The target is the ribonuclease PIN domain-containing protein from a Candidatus Verstraetearchaeota archaeon.

Target sequence: MCDEIYVLDTSAILYGVNVGELSGKVVMSRRASNEVISKREILDFYVSVGKIEVIDPCEAHVKRILEVAKATGDLPYLTEADVDTLALALRYLEEGKKVTLISDDFSVQNVARKVGIPYKPIATQGIKYEISWVVYCPGCKAVYVKAGKIGVCPRCGHVLSRKAIKKLKLRS

Starting minibinder sequence: QSIYERYKNREAMERQIDYLLSRLEKKGIDVKIFKYYYKIFKREKNTEGLKAIISVLKQLLNQ

Here is the predicted structure of the unmutated complex.
């Protein structure tokens, strides 16, 4: 029926997007799929039944994403898995497919917007407020002060990500 | 949600999976991989996994 392609990052699985309800093709980069630890069995189920396809992006698209992310200032906040995810979404966009990238990561969303990749947050809420950055663990949801390069969560071992946090926009 | 409501909701999901698997088997569809993960998610009381199975099985029945 629908030929939409959903591109998921690691956090989409960890935050519990019901992938089975997505009515189009679902893809993940291999790097993003390998980062899933705490919900491995659910990811393995989706892959085993063919609901999620794991695909590597091509180097040309990776290079273009790196160039854009450098220009936007987002590059220090993207993991290799984030770049692969964006590159995969860019491939399908350029093939003329109806693509939706699902991610809560603001740097991923910002680069996606810059290259024209349609995206949705996991929580499906729009951005109406001033955005600040924190580092967080998608596995245990711990939040850390911004520290530059992304490390591994000391609480649960998942790769840390960046999360935009909303601030209430004051009516002036 | 109380612990009792979660228990009843999980039982309802399990009954739904049993029904959907039966419907697919009657249509001649191989469900072995679904039964494999169903055993795992049931043993682990993994309600998210059970919901995932239900969603995919419903899509298969609607094809």
């Amino acid at each position: 029926m629908c030929d939409e392609i959903y591109v998921l990052d690691t956090s989409a699985i960890l935050y519990g997007v019901n992938v089975g309800e997505l009515s189009g093709k679902v893809v993940m980069s291999r790097r993003a799929s390998n980062e899933v630890i705490s919900k491995r069995e659910i990811l393995d189920f989706y892959v085993s039944v063919g609901k999620i396809e794991v695909i590597d992006p091509c180097e040309a698209h990776v290079k273009r994403i790196l160039e854009v992310a450098k220009a936007t200032g987002d590059l220090p906040y993207l993991t290799e898995a984030d770049v692969d995810t964006l590159a995969l979404a860019l491939r399908y966009l350029e093939e003329g497919k109806k693509v939706t990238l699902i991610s809560d990561d603001f740097s991923v969303q910002n680069v996606a917007r810059k290259v024209g990749i349609p995206y949705k947050p996991i929580a499906t809420q729009g951005i109406k407020y001033e955005i600040s950055w924190v580092v967080y663990c998608p596995g245990c949801k711990a939040v850390y002060v911004k520290a530059g390069k992304i490390g591994v969560c000391p609480r649960c071992g998942h790769v840390l990500s960046r999360k935009a946090i909303k601030k209430l926009k004051l009516r002036s | 949600q109380s612990i009792y409501e979660r228990y009843k909701n999980r039982e309802a999901m399990e009954r739904q999976i049993d029904y959907l698997l039966s419907r697919l088997e009657k249509k001649g569809i191989d469900v072995k991989i679904f039964k494999y993960y169903y055993k795992i998610f049931k043993r682990e009381k993994n309600t998210e996994g059970l919901k995932a199975i239900i969603s995919v099985l419903k899509q298969l029945l609607n094809q």

All structures and binding effects here are inferred by computation, not observed by experiment.

Q: The template, meaning the best binder so far, is initially the starting design. Is complex formation favoured or disfavoured by mutating its lysine 27 to arginine, phenylalanine 34 to tyrosine and asparagine 46 to aspartate?

A: Disfavoured, the prediction says, so the template stays. On the binder's second helix, Tyr34 lies against target Phe45 and Val49 as Phe34 does. Position 27 remains without lasting contact, and loop position 46 still only grazes target Ile42. These unchanged contacts do not explain the loss.

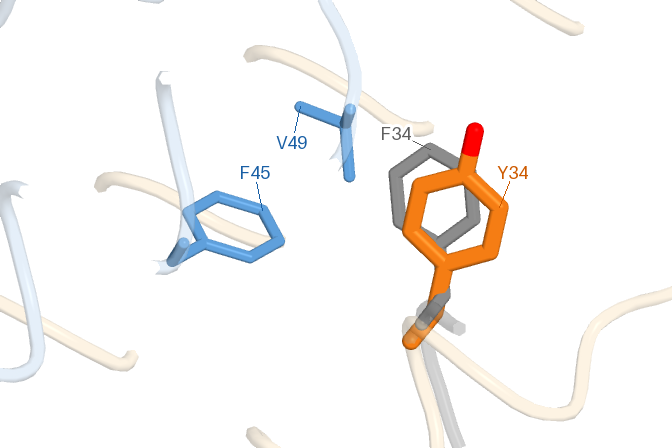
Phenylalanine 34 to tyrosine beside target Phe45 and Val49, with the old side chain gray, the new one orange and target residues blue. Dashes in these pictures mark polar contacts in a single prediction; the discussion ignores those that don't recur across predictions.

Q: Might you tell me whether tyrosine 37 to phenylalanine, phenylalanine 41 to tryptophan and glutamate 48 to valine make a weaker binder?

A: Yes, much weaker in prediction, with no reliable placement on the target. In the template, Tyr37 hydrogen-bonds to target Ser48 and the Asp44 backbone, while Phe41 covers target Glu41, Ile42 and Phe45. Glu48, on the third helix, forms a salt bridge with target Lys39. The mutations remove a hydroxyl, enlarge a ring and erase a charge, and any could contribute.

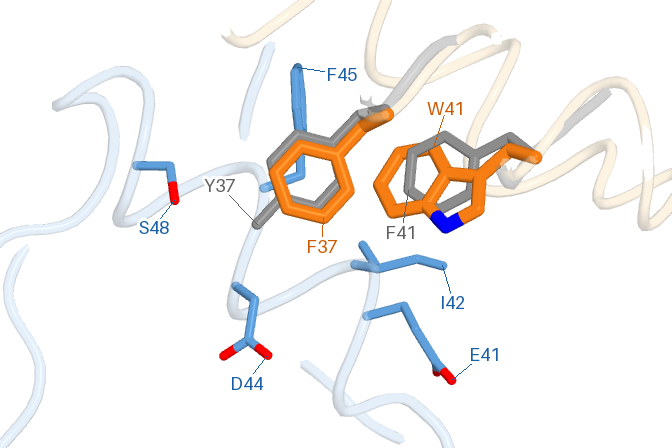
Tyrosine 37 to phenylalanine and phenylalanine 41 to tryptophan, overlaid on the template's pose near target Ile42, Asp44 and Phe45.

Q: Will the target be bound less tightly after isoleucine 33 to leucine, tyrosine 37 to glutamate and glutamate 48 to lysine?

A: Yes, far less tightly, as modelled, and no trustworthy complex emerges. The template's Ile33 touches target Ser48 and Val49, and leucine is a modest substitute. Charge repulsion seems a likelier problem: in the template's arrangement, Glu37 would sit by target Asp44 and Lys48 by target Lys39.

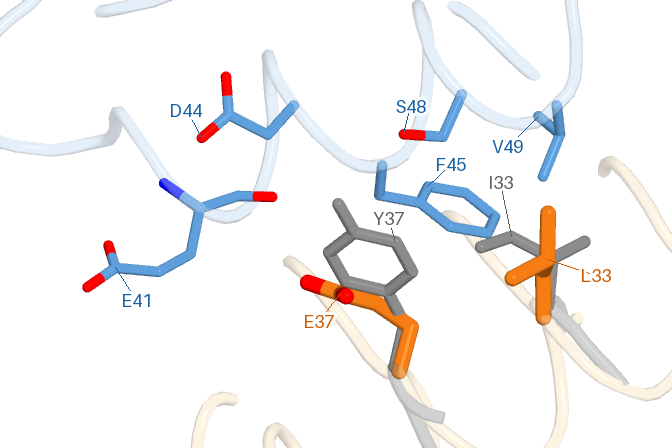
Tyrosine 37 to glutamate and isoleucine 33 to leucine, overlaid on the template's pose near target Asp44, Ser48 and Val49.

Q: Is binding increased, decreased or unchanged by phenylalanine 34 to aspartate, alanine 52 to arginine and glutamine 59 to asparagine?

A: Sharply decreased, by computation, with the binder's position uncertain. The template's Phe34 and Ala52 both rest against target Phe45, a nonpolar surface that probably suits neither new charge. Asparagine also shortens the side chain with which Gln59 hydrogen-bonds to target Lys51 and the backbone of Gly20 and Leu22.

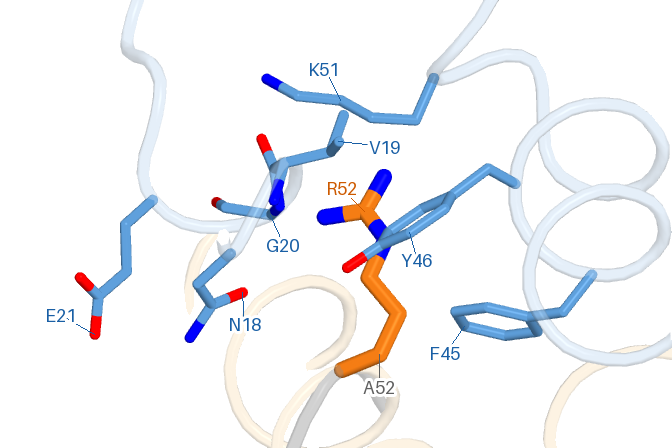
Alanine 52 to arginine, overlaid on the template's pose near target Phe45 and Tyr46.

Q: How would you characterise the binding outcome of isoleucine 33 to valine, phenylalanine 41 to leucine and glutamate 48 to aspartate?

A: Severely impaired binding is predicted, without a dependable pose. Each mutation keeps the residue's broad character but trims its size. Reduced cover over target Ile42, which the template's Phe41 and Glu48 both touch, is a plausible cause.

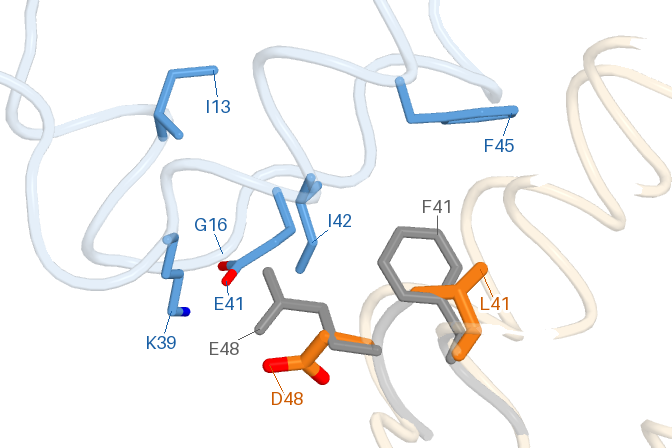
Glutamate 48 to aspartate and phenylalanine 41 to leucine, overlaid on the template's pose near target Lys39, Ile42 and Phe45.

Q: Verdict on lysine 51 to glutamate, alanine 52 to phenylalanine and glutamine 59 to histidine?

A: Highly detrimental in the model, which cannot place this variant with confidence. The binder's Lys51 only brushes target Asn18, but Ala52 already meets target Phe45 and Tyr46, so a ring may not fit there. Histidine may also fail to reproduce the hydrogen bonds of Gln59.

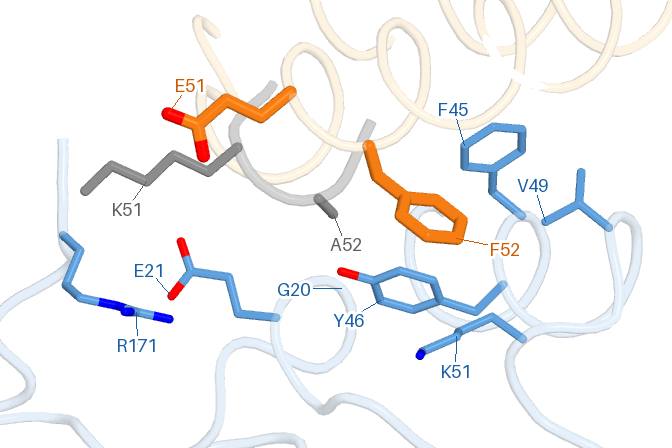
Alanine 52 to phenylalanine and lysine 51 to glutamate, with target Gly20, Phe45 and Tyr46.

Q: Is complex formation favoured or disfavoured by phenylalanine 34 to leucine, glutamate 44 to aspartate and glutamine 59 to isoleucine?

A: Predicted to be strongly disfavoured. Leu34 keeps target Phe45 but loses Val49, which also slips from binder Ile33 while gaining binder Val56. Ile59 touches target Gly20 without glutamine's hydrogen bonds. Asp44 avoids the close approach of Glu44 to the like-charged target Glu41, but any relief appears outweighed.

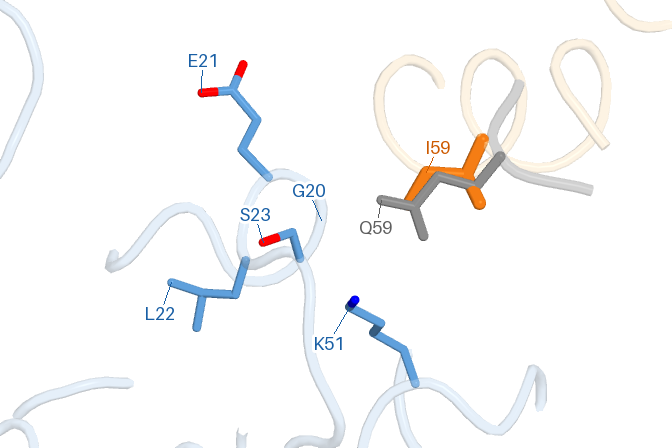
Glutamine 59 to isoleucine, with target Gly20, Leu22 and Lys51.

Q: Could you tell me whether tyrosine 37 to glutamine, glutamate 48 to aspartate and lysine 51 to proline weaken the binder?

A: Yes, a far weaker binder is expected, and its pose is unresolved. Gln37 lacks the ring that lies against target Asp44, Phe45 and Ser48, and Asp48 has less reach toward target Lys39. Proline, lacking a backbone NH, may also distort the third helix.

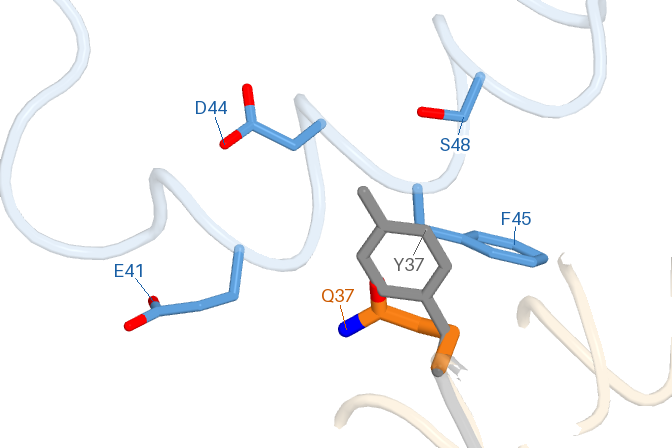
Tyrosine 37 to glutamine, overlaid on the template's pose near target Asp44, Phe45 and Ser48.

Q: Will the target be held less tightly after phenylalanine 34 to tryptophan, alanine 52 to threonine and isoleucine 53 to leucine?

A: Yes, much less tightly according to the calculation, which finds no convincing complex. All these positions touch target Phe45 in the template. Enlarging or reshaping them together probably spoils the fit around that ring.

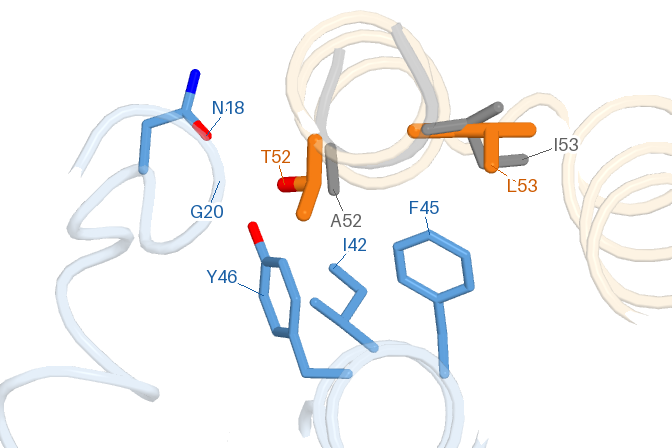
Alanine 52 to threonine and isoleucine 53 to leucine, overlaid on the template's pose near target Phe45 and Tyr46.

Q: Is binding increased, decreased or unchanged by asparagine 9 to glutamate, isoleucine 33 to alanine and leucine 57 to alanine?

A: Increased, as predicted, and this variant becomes the template with all three mutations. Ala33 keeps target Ser48 but gives up Val49. Binder Val56 gains target Lys51, while Tyr37 loses its hold on Ser48, hydrogen bond included. Positions 9 and 57 make no lasting target contact before or after. The contacts offer no clear explanation, though Glu9 and Ala57 might act through the binder's own fold.

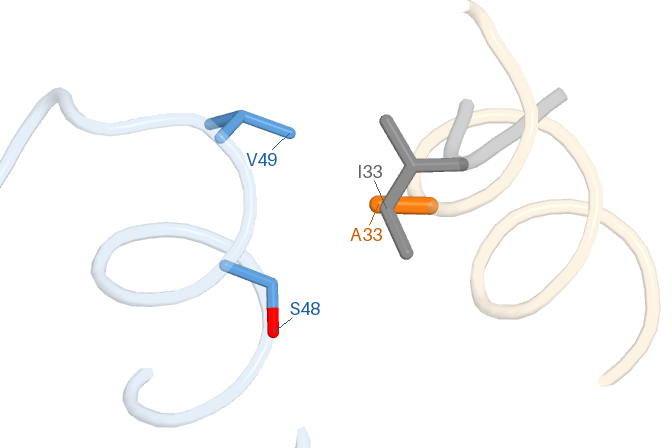
Isoleucine 33 to alanine, with target Ser48 and Val49.

Q: How would you characterise binding after phenylalanine 34 to methionine, tyrosine 37 to phenylalanine and phenylalanine 41 to tryptophan?

A: Greatly impaired, in the model. Phe37 preserves contact with target Asp44 and Phe45, and Trp41 keeps its neighbours while adding a hydrogen bond to target Glu41. However, Met34 loses target Val49, and binder Val56 trades target Lys51 for Val49. The extra hydrogen bond apparently cannot offset the altered fit.

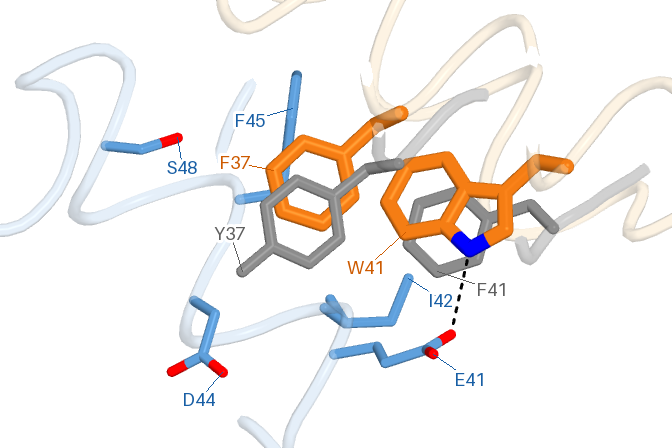
Phenylalanine 41 to tryptophan and tyrosine 37 to phenylalanine, with target Glu41, Asp44 and Phe45.

Q: Verdict on glutamate 44 to tyrosine, glycine 49 to leucine and alanine 52 to valine?

A: Very detrimental, by prediction. Tyr44 replaces a like-charge pairing with a hydrogen bond to target Glu41. Leu49 presses on target Ile42, which glycine hardly reaches, and Val52 retains target Phe45 and Tyr46. Yet binder Glu48 loses both Ile42 and its salt bridge to Lys39, suggesting that the added bulk displaces it.

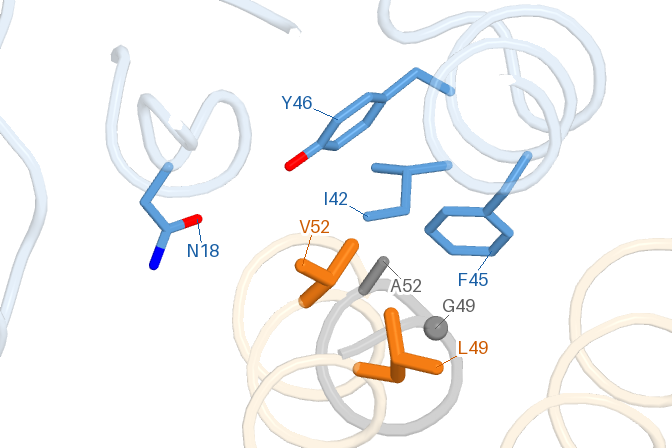
Alanine 52 to valine and glycine 49 to leucine, with target Ile42, Phe45 and Tyr46.

Q: Is complex formation favoured or disfavoured by phenylalanine 34 to valine, phenylalanine 41 to tyrosine and glutamine 59 to methionine?

A: Heavily disfavoured, as computed. Val34 scarcely reaches target Phe45 and Val49. Tyr41 hydrogen-bonds to the target's Glu41 backbone but leaves Phe45, and Met59 merely skims target Lys51. Binder Ser55 gains a hydrogen bond to target Glu21, while Ala33 loses target Ser48. Thinner cover over Phe45 probably contributes to the decline.

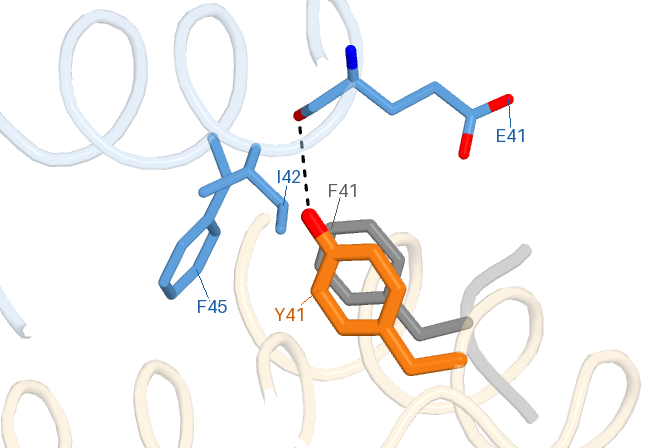
Phenylalanine 41 to tyrosine, with target Glu41, Ile42 and Phe45.

Q: Might you say whether phenylalanine 34 to tyrosine, phenylalanine 41 to glutamine and glutamate 44 to aspartate give a weaker binder?

A: Yes, far weaker in prediction, with no credible pose. Tyr34 and Asp44 have each appeared in variants that still settle on the target, though poorly rated ones. Suspicion therefore falls on Gln41, which substitutes a polar amide for the ring over target Ile42 and Phe45.

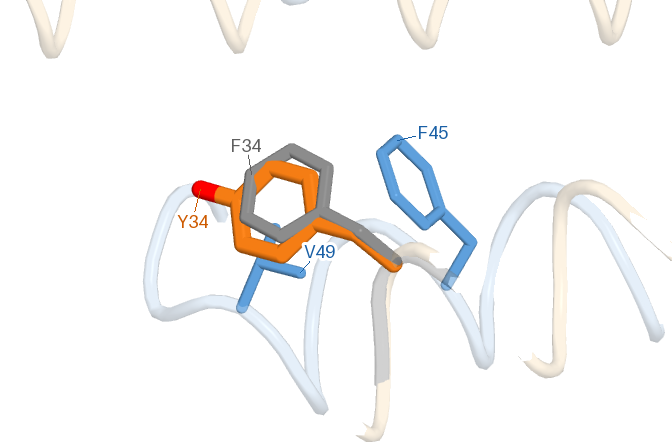
Phenylalanine 34 to tyrosine, overlaid on the template's pose near target Phe45 and Val49.

Q: Will the target be bound less tightly after phenylalanine 41 to leucine, glutamate 48 to aspartate and glycine 49 to isoleucine?

A: Yes, less tightly, as modelled. Leu41 touches only target Glu41, and Asp48 keeps the salt bridge to target Lys39 but loses Ile42. Ile49 now meets target Phe45, and binder Glu44 no longer crowds target Glu41. These gains may partly compensate for uncovering Ile42.

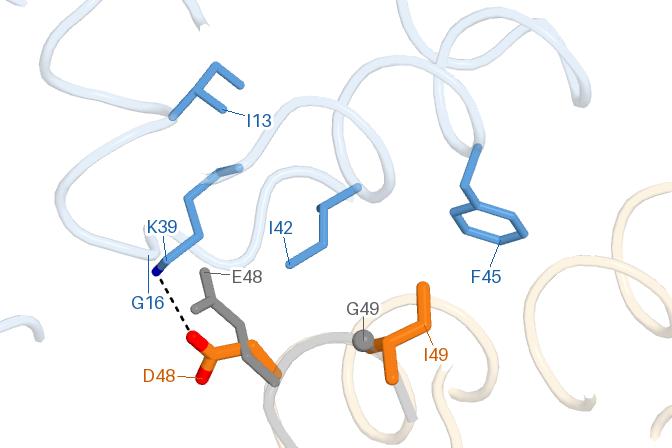
Glutamate 48 to aspartate and glycine 49 to isoleucine, with target Lys39, Ile42 and Phe45.

Q: Is binding increased, decreased or unchanged by tyrosine 7 to lysine, glutamate 44 to lysine and glutamine 59 to phenylalanine?

A: Increased, the model says, and all three mutations pass into the template. Lys44 turns a like-charge pairing with target Glu41 into a salt bridge. Phe59 gives up glutamine's hydrogen bonds to lie against target Ser23 and Lys51, whose long carbon chain can suit a ring. Position 7 has no lasting contact either way. Both interface changes plausibly help, but neither is tested alone.

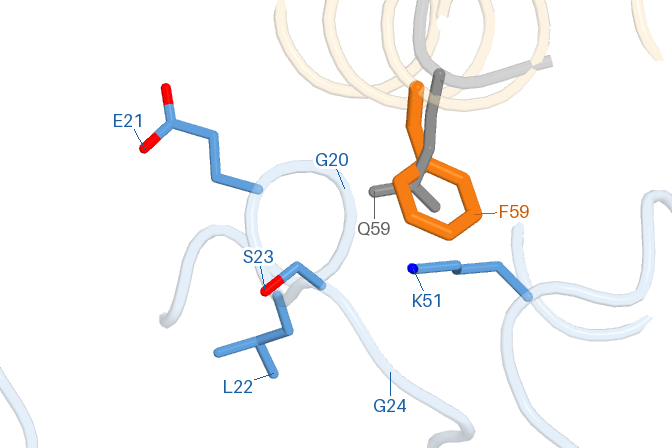
Glutamine 59 to phenylalanine, with target Ser23 and Lys51.

Q: How would you characterise the outcome of glutamate 48 to aspartate, alanine 52 to methionine and phenylalanine 59 to tyrosine?

A: Badly impaired binding is predicted. Asp48 loses target Lys39 and Ile42, while Met52 stays against target Phe45 and Tyr46. Tyr59 keeps target Lys51, exchanges Ser23 for Gly24 and hydrogen-bonds to the Lys25 backbone. Aspartate can reach Lys39 in an earlier variant, so the bulkier Met52 may share responsibility for the broken salt bridge.

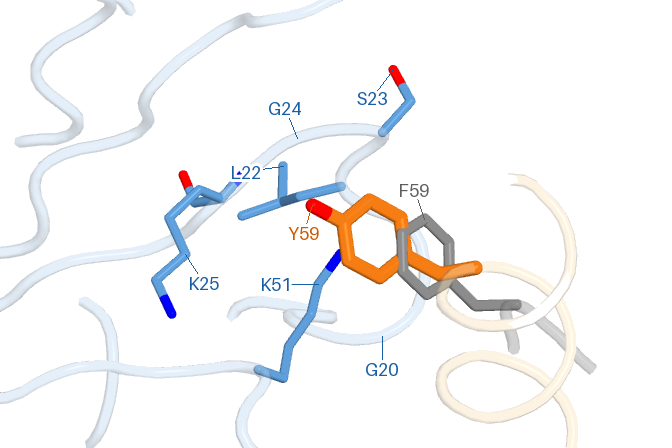
Phenylalanine 59 to tyrosine, with target Ser23, Gly24, Lys25 and Lys51.

Q: Verdict on tyrosine 37 to glutamate, phenylalanine 41 to tyrosine and glutamate 48 to arginine?

A: Strongly detrimental in the calculation, which leaves the pose undetermined. Glu37 would face target Asp44 and Arg48 would face target Lys39, both probably repulsive pairings. Tyr41 also adds a hydroxyl near the nonpolar target Ile42 and Phe45.

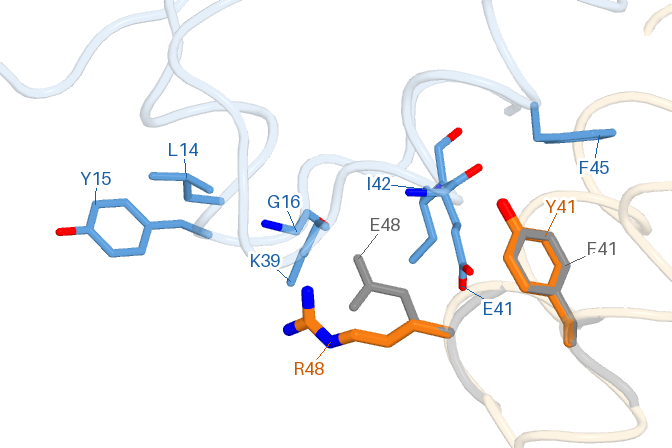
Glutamate 48 to arginine and phenylalanine 41 to tyrosine, overlaid on the template's pose near target Lys39, Ile42 and Phe45.

The best design overall is the current template, carrying Lys7, Glu9, Ala33, Lys44, Ala57 and Phe59. It is predicted to bind far better than the start, with a confidently modelled interface.

Final sequence: QSIYERKKEREAMERQIDYLLSRLEKKGIDVKAFKYYYKIFKRKKNTEGLKAIISVAKFLLNQ

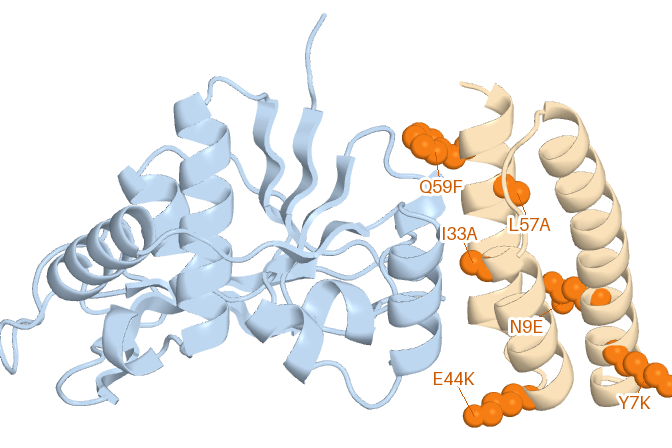
The whole final complex, with the target pale blue, the binder pale orange and side chains that differ from the start as orange spheres.

The predictions favour a close nonpolar fit around target Phe45, supplied by binder Phe34, Tyr37, Phe41, Ala52, Ile53 and Val56. They prefer phenylalanine at 34 and 41, tyrosine at 37 and a small residue at 52, while alanine suffices at 33. At the edges they favour complementary charges: binder Lys44 opposite target Glu41, and binder Glu48 reaching target Lys39 while covering Ile42. Binder Ser55 hydrogen-bonds to target Asn18, and Phe59 suits the surface at target Ser23 and Lys51.

They disfavour added bulk at binder positions 49 and 52, an acid at 34 or 37, and shortening or reversing the charged side chain at 48. New hydrogen bonds do not rescue variants that lose nonpolar contacts. Because every variant combines mutations, each single-position preference remains an inference.